# Nanobody design against an HTH cro/C1-type domain from Planctomycetota

The target is an HTH cro/C1-type domain-containing protein from Planctomycetota; domains of this family typically bind DNA. The binder is a nanobody, and residues in both chains are numbered sequentially along the sequences shown.

Target sequence: MTIERNLGEQPLARLLIQLELSPAQLVRASTEQLNHKMVSRATKGRRLTPSVQGKVLRALNAASGREFQLGQLFTYGPPPRAIGE

Starting design: EVQLVESGGGLVQPGGSLRLSCAASGVDLRAGYMGWFRQAPGKGREFVATHRELNGRSRTNYADSVKGRFTISRDNAGNSVYLQMNSLRAEDTAVYYCLFEISSPYNPYDINIYWGQGTQVTVSS

Predicted complex (target, then binder):
């Protein structure tokens, strides 16, 4: 019953491991009231609204100093733009 | 295979300067983001500086805690990236890691992140 709501572990989860960043670091980097539940849902495949997807993206970019795009974090988001933009 | 080797760490007094180097092999640094992270004892890794140049445009980001004191730069001929650290403070004490990130131009989800071994910076009287 929960399988269709669970989109599987998202690319965000792997990025956090590769960058050695914790969900707490995303929460601390956010200026938009991102909390631990939102980050947990983001990594575990719960579909997020576009607004929450954006909050997670901005927190990751702030915490990592990178310019990731939504499609690099979530399998259900818009496709990323071509590299080099 | 990709290898990143940091050097230039050491012990320095507050207010002093150090220059860290990261030499890369197995990869062209122009292909992605280069960066420096640091890790103080008991803490997670913290972003310090990142740099990418593409199509003549440079994108450089610094953590707020180091802006105005640290400068990242790249030497394409030597396939190396540097971190010039000035006005060092005790809170800058950490292991500093070089990082390289590259994604496929044809598959942006295929992201690889490589770390160096780290170099210790200690700022103490």
């Amino acid at each position: 019953m929960t399988i269709e709501r669970n989109l599987g572990e998202q690319p965000l989860a792997r990025l956090l491991i590769q960058l050695e960043l914790s969900p707490a670091q995303l929460v601390r980097a956010s200026t938009e009231q991102l909390n631990h539940k939102m980050v947990s849902r983001a990594t575990k495949g719960r579909r997020l609204t576009p607004s929450v997807q954006g909050k997670v993206l901005r927190a990751l970019n702030a915490a990592s100093g990178r310019e990731f795009q939504l499609g690099q974090l979530f399998t259900y988001g818009p496709p990323p733009r071509a590299i080099g933009e | 295979e990709v290898q990143l080797v940091e050097s230039g760490g050491g012990l320095v007094q507050p207010g002093g300067s150090l220059r860290l180097s990261c030499a890369a092999s197995g990869v062209d640094l122009r292909a992605g983001y280069m960066g420096w992270f640091r890790q103080a004892p008991g803490k997670g890794r913290e972003f310090v500086a990142t740099h990418r140049e593409l199509n003549g445009r440079s994108r450089t980001n610094y953590a707020d805690s180091v802006k105005g004191r640290f400068t990242i730069s790249r030497d394409n001929a030597g396939n190396s990236v540097y971190l010039q650290m000035n006005s060092l403070r005790a809170e800058d004490t950490a292991v500093y890691y070089c990082l390289f990130e590259i994604s496929s131009p044809y598959n942006p989800y295929d992201i690889n992140i490589y770390w160096g071994q780290g170099t210790q910076v200690t700022v103490s009287s």

Poses and outcomes alike come from a structure prediction model, not from measurement, and real binding may differ.

In the starting pose, the binder's CDR3 lies along target helix residues Leu15, Gln18, Leu19 and Gln72, and reaches Pro80 in a loop. Binder Glu101, also in CDR3, forms a salt bridge with target Arg66. Beside it, CDR1 Tyr33 packs against target Arg66 and Glu67, while CDR2 Arg59 pairs with Glu67. Framework residues contribute too: Arg45 forms a salt bridge with target Glu20, and Phe47 packs on Ser64 and Gly65.

Each trial below makes one substitution in the best design so far, which changes only when a trial improves on it.

## 1. Trial 1: E101D

This substitution shortens an acidic side chain in CDR3, and the modelled interface improves. Glu101 packs on target Arg66 and Phe68 and forms a salt bridge with Arg66. Asp101 keeps the salt bridge but gives up Phe68. The pose also shifts: binder Tyr106 now packs on target Ala82 and Pro108 on Pro11 and Gln72, while Tyr109 loses Gly71 and Pro80. The gain may come from this resettling as much as from the shorter acid itself. D101 is carried forward.

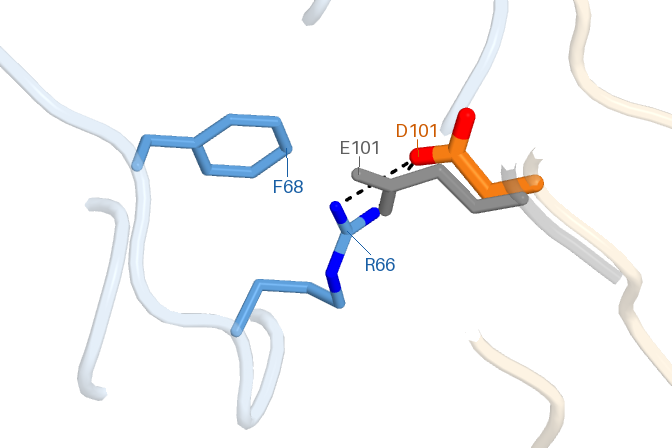
E101D in close-up, with the old side chain in gray, the new one in orange, and target Arg66 and Phe68 in blue. In every panel, a dashed line is a polar contact in that particular model; a bond that most other predictions lack is treated as absent in the text.

## 2. Trial 2: D101W

Here the same CDR3 position receives a large aromatic residue, and the change is predicted to be severely damaging. Asp101 packs on target Arg66 and pairs with its charge. With Trp101 the model finds no placement it trusts, so the new contacts can't be read. A likely reason is that tryptophan has no negative charge to offer the arginine. Asp101 stays.

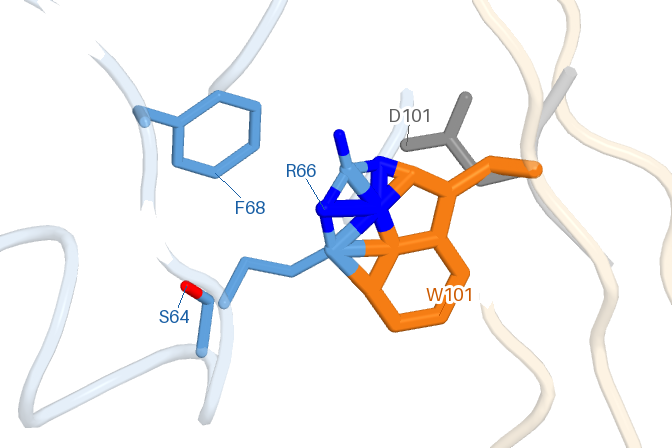
D101W beside target Ser64, Arg66 and Phe68.

## 3. Trial 3: R52Q

In CDR2, this substitution swaps a charged side chain for a neutral polar one. It is predicted to be tolerated, with the interface about as good as before. Arg52 makes only marginal contact with target Ile83 and Gly84, and Gln52 makes no lasting contact at all. So little is lost probably because so little was there. The best design so far keeps Arg52.

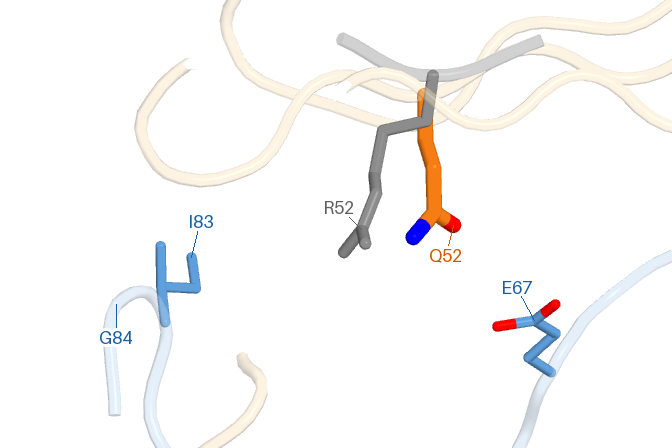
R52Q near target Glu67, Ile83 and Gly84.

## 4. Trial 4: S104H

This CDR3 substitution puts a larger, ring-bearing side chain in place of a small one. The modelled interface is essentially unchanged. Ser104 just grazes target Gln72, and His104 finds no stable partner. Elsewhere, binder Arg52 gains a salt bridge with target Glu67, yet the overall prediction doesn't rise with it. Ser104 is retained.

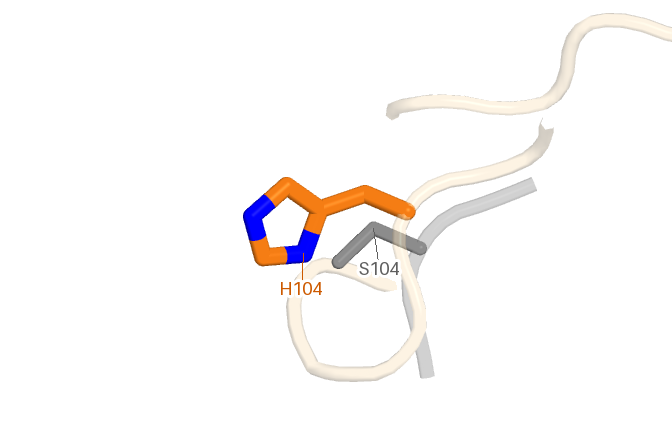
S104H, where no target residue is close enough to be drawn.

## 5. Trial 5: P108G

The CDR3 proline is replaced by glycine, and the modelled interface deteriorates. Pro108 packs on target Pro11 and Gln72; Gly108 only brushes Gly71, Gln72 and Pro80. Binder Ile111 also loses its packing on Arg14 and Gln18. Arg52 again gains a salt bridge with Glu67, but this doesn't make up the difference. The likeliest reason is that glycine has no side chain with which to fill the space. Pro108 remains.

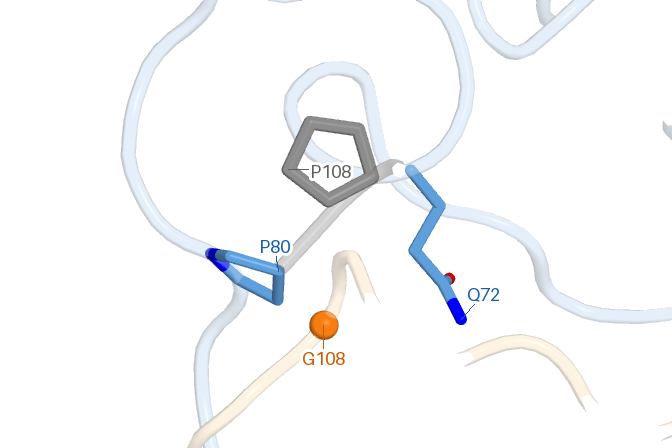
P108G with the old binder laid onto the new pose, near target Gln72 and Pro80.

## 6. Trial 6: R57V

This substitution in CDR2 trades a long, charged side chain for a compact greasy one, and is predicted to be neutral. Arg57 has no steady contact with the target, while Val57 comes only marginally near Gly84. With hardly any contact before or after, the position seems to lie at the edge of the interface. Arg57 is kept.

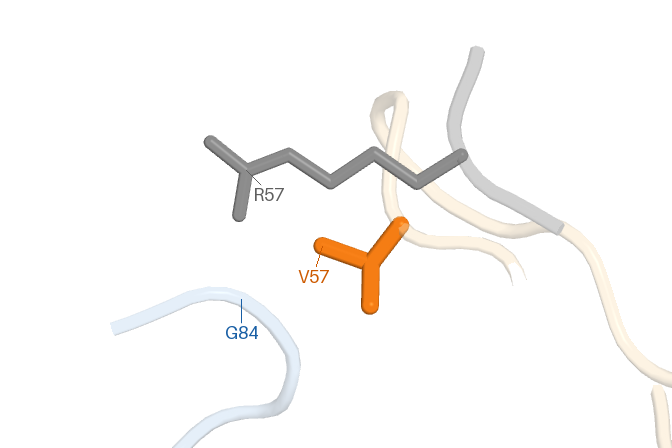
R57V near target Gly84.

## 7. Trial 7: D101T

Position 101 in CDR3 now receives a small, uncharged polar residue, and the modelled interface deteriorates sharply. Asp101's packing and salt bridge with target Arg66 have no readable replacement, because the model can't place the Thr101 variant with confidence. Threonine is much smaller than the tryptophan of trial 2, so bulk alone doesn't explain both results; the missing negative charge could. Asp101 stays in place.

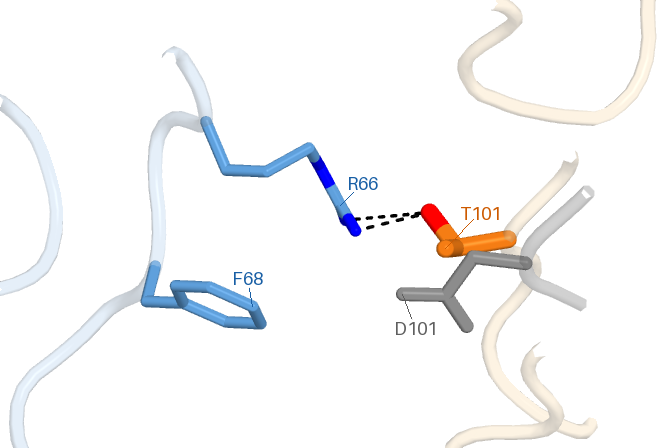
D101T beside target Arg66 and Phe68.

## 8. Trial 8: Y33R

In CDR1, an aromatic residue gives way to a positively charged one. The substitution is predicted to be highly damaging. Tyr33 packs on target Arg66 and hydrogen-bonds to Glu67, whereas the Arg33 variant yields no dependable pose. Glu67 might seem to welcome a positive charge, but Arg66 is right beside it and would probably repel one. The best design so far keeps Tyr33.

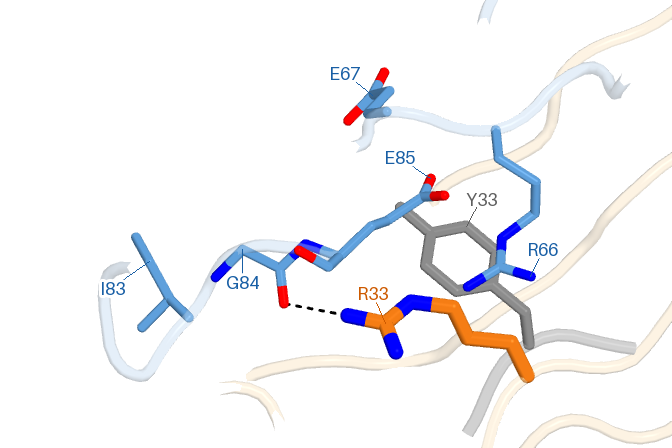
Y33R near target Arg66, Glu67, Ile83, Gly84 and Glu85.

## 9. Trial 9: I113L

This CDR3 substitution exchanges one branched hydrophobic residue for another of the same size. It is predicted to be tolerated, leaving the interface about level. Both Ile113 and Leu113 pack on target Gln18 and Leu19. Nearby, binder Ile111 loses its contact with Leu15, without a clear cost. The similar size and greasiness of the two side chains probably account for the result. Ile113 is retained.

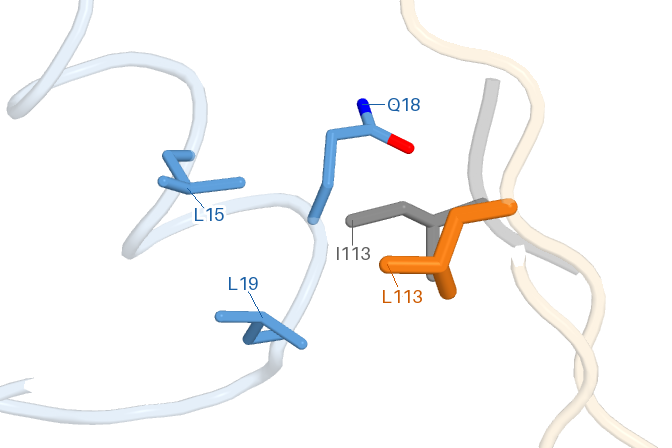
I113L against target Leu15, Gln18 and Leu19.

## 10. Trial 10: P105L

A CDR3 proline becomes leucine, and the change is predicted to be advantageous. Pro105 packs on target Ile83, while Leu105 packs on Gln72, Pro80 and Ala82. Binder Tyr109 also gains packing on target Gln10 and Arg14. Leucine's longer hydrophobic side chain plausibly suits the nonpolar surface of Pro80 and Ala82, though the Tyr109 contacts may contribute as well. L105 joins D101 in the best design so far.

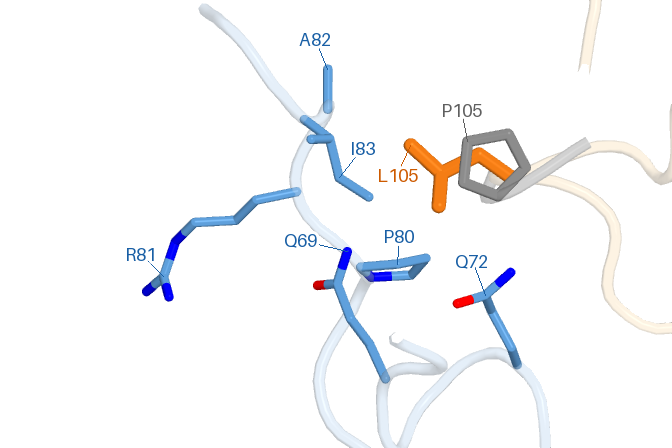
P105L near target Gln69, Gln72, Pro80, Arg81, Ala82 and Ile83.

## 11. Trial 11: Y109G

This substitution strips a large aromatic side chain from CDR3, and the modelled interface deteriorates greatly. Tyr109 packs on target Gln10, Pro11, Arg14 and Thr75, and its side chain hydrogen-bonds to the backbone of Glu9. Gly109 retains only a hydrogen bond from its own backbone to Arg14. Binder Arg59 gains packing on Glu67, which is far from enough. The loss of so much side-chain contact is the probable cause. Tyr109 stays.

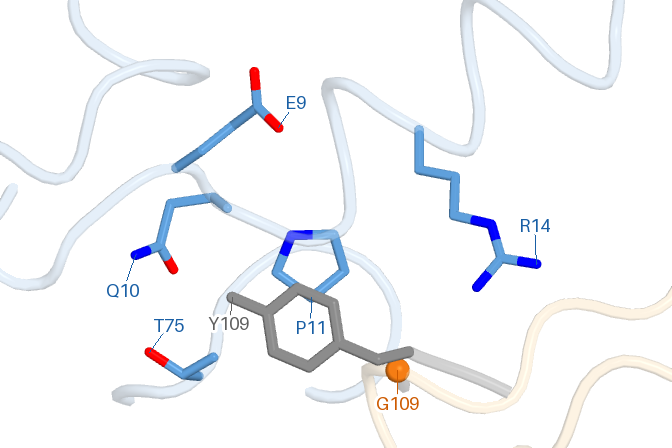
Y109G near target Glu9, Gln10, Pro11, Arg14 and Thr75.

## 12. Trial 12: D101M

Position 101 is tried with a flexible, uncharged hydrophobic side chain, and the substitution is predicted to be severely damaging. Once more the contacts of Asp101 with target Arg66 give way to a variant the model can't place reliably. Methionine, like tryptophan and threonine, cannot form a salt bridge with the arginine, which is the simplest explanation common to all three. Asp101 is kept.

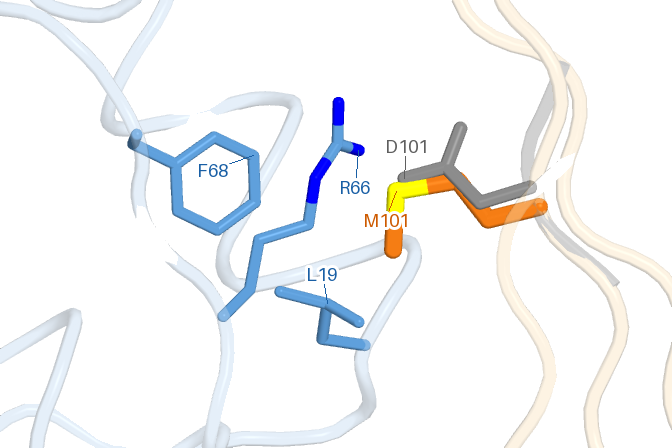
D101M near target Leu19, Arg66 and Phe68.

## 13. Trial 13: G35Q

In CDR1, glycine is replaced by a longer polar residue, and the modelled interface improves. Gly35 has no steady contact with the target. Gln35 packs on Arg66, and its side chain hydrogen-bonds to the backbone of Ser64. In exchange, binder Phe37 loses its packing on Ser64 and Thr50 its packing on Gly65. The new polar contacts seem to outweigh these losses. Q35 joins D101 and L105 in the best design so far.

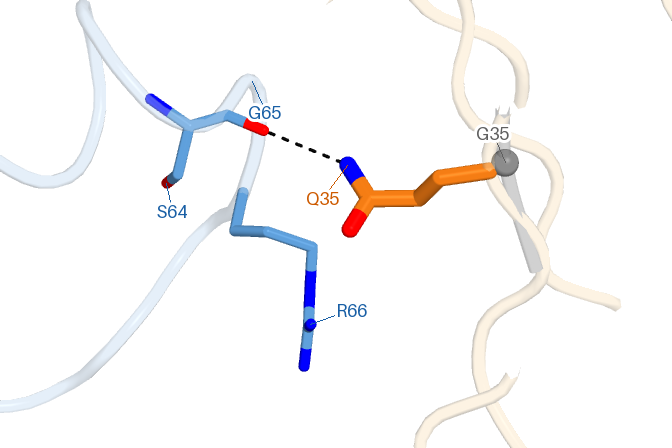
G35Q beside target Ser64, Gly65 and Arg66.

## 14. Trial 14: Y106N

This CDR3 substitution replaces an aromatic side chain with a small polar one, and the modelled interface holds steady. Tyr106 makes only slight contact with target Pro80, Ala82 and Glu85; Asn106 makes none that lasts. The salt bridge between binder Arg45 and target Glu20 also disappears, and the contacts don't explain why that carries no visible penalty. Tyr106 remains.

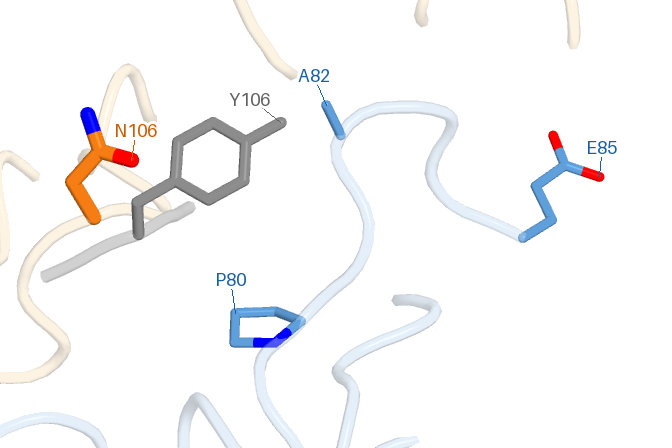
Y106N near target Pro80, Ala82 and Glu85.

## 15. Trial 15: Q35W

Position 35 in CDR1 now receives a bulky aromatic residue, which is predicted to be highly damaging. Gln35's hydrogen bond to the Ser64 backbone and its packing on Arg66 vanish, and Trp35 packs on target Leu19 instead. The pose shifts, costing Asp101 its packing on Arg66 and Leu105 its packing on Gln72 and Pro80. Tryptophan is probably too large to fit here without disturbing its neighbours. Gln35 stays.

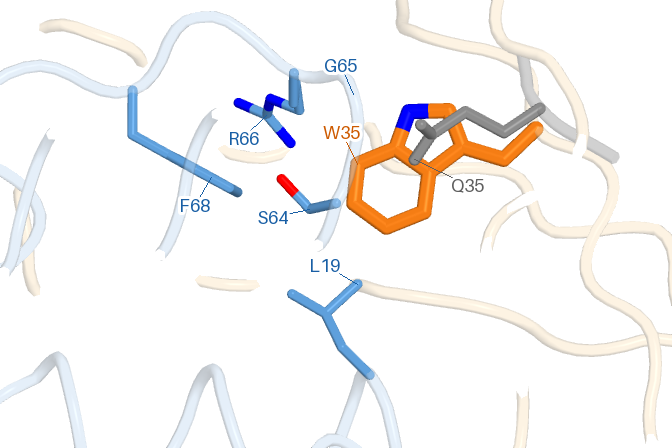
Q35W near target Leu19, Ser64, Gly65, Arg66 and Phe68.

## 16. Trial 16: Y33I

In CDR1, an aromatic side chain is exchanged for a smaller aliphatic one, and the modelled interface deteriorates drastically. Tyr33 packs on target Arg66, but Ile33 has no lasting contact, and the pose shifts. Arginine failed here too, and neither replacement has an aromatic ring, so the ring may be what matters. Tyr33 is kept.

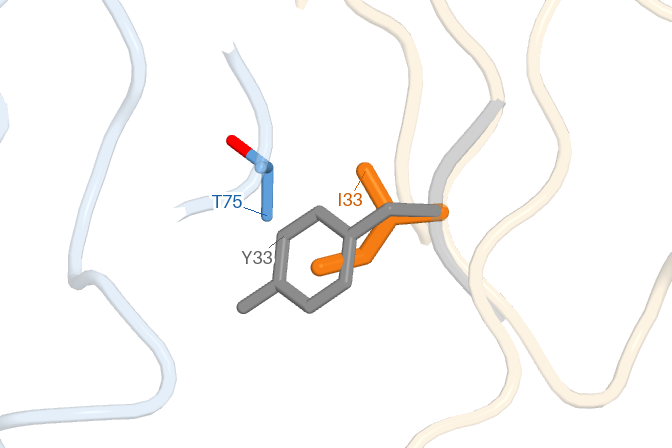
Y33I with the old binder laid onto the new pose, near target Thr75.

## The final design

The overall best is the design from trial 13, which carries E101D, P105L and G35Q. Its interface is predicted with confidence and to be far better than that of the starting design.

Final design: EVQLVESGGGLVQPGGSLRLSCAASGVDLRAGYMQWFRQAPGKGREFVATHRELNGRSRTNYADSVKGRFTISRDNAGNSVYLQMNSLRAEDTAVYYCLFDISSLYNPYDINIYWGQGTQVTVSS

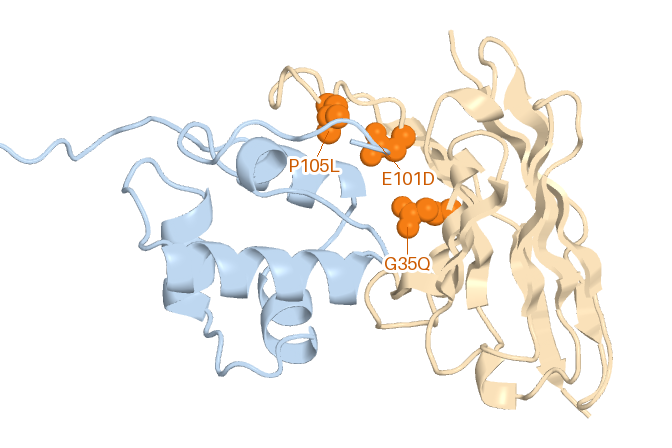
The whole final complex, with the target in pale blue, the binder in pale orange, and the side chains that differ from the start as orange spheres.

## What this target wants from a binder

The predictions favor a binder that meets target Arg66 with a negative charge. At position 101, aspartate does better than glutamate, and all three uncharged replacements fail badly. Beside it, position 33 favors tyrosine over either arginine or isoleucine. Position 35 favors glutamine, which reaches Ser64 and Arg66, over glycine, and tryptophan is best avoided there.

Further along CDR3, the target favors side chains that fill space. Leucine at 105 suits Pro80 and Ala82 better than proline does, and tyrosine at 109 has broad contacts around Pro11 and Arg14. Glycine is costly at 108 and much more so at 109. At 113, isoleucine and leucine serve about equally well against Gln18 and Leu19.

Positions 52, 57, 104 and 106 tolerate the single substitutions tried, in keeping with their slight contacts. Arg45, Phe47, Thr50, Arg59, Asn61 and Trp115 also touch the target in the final model, but no trial changes them, so their importance remains open.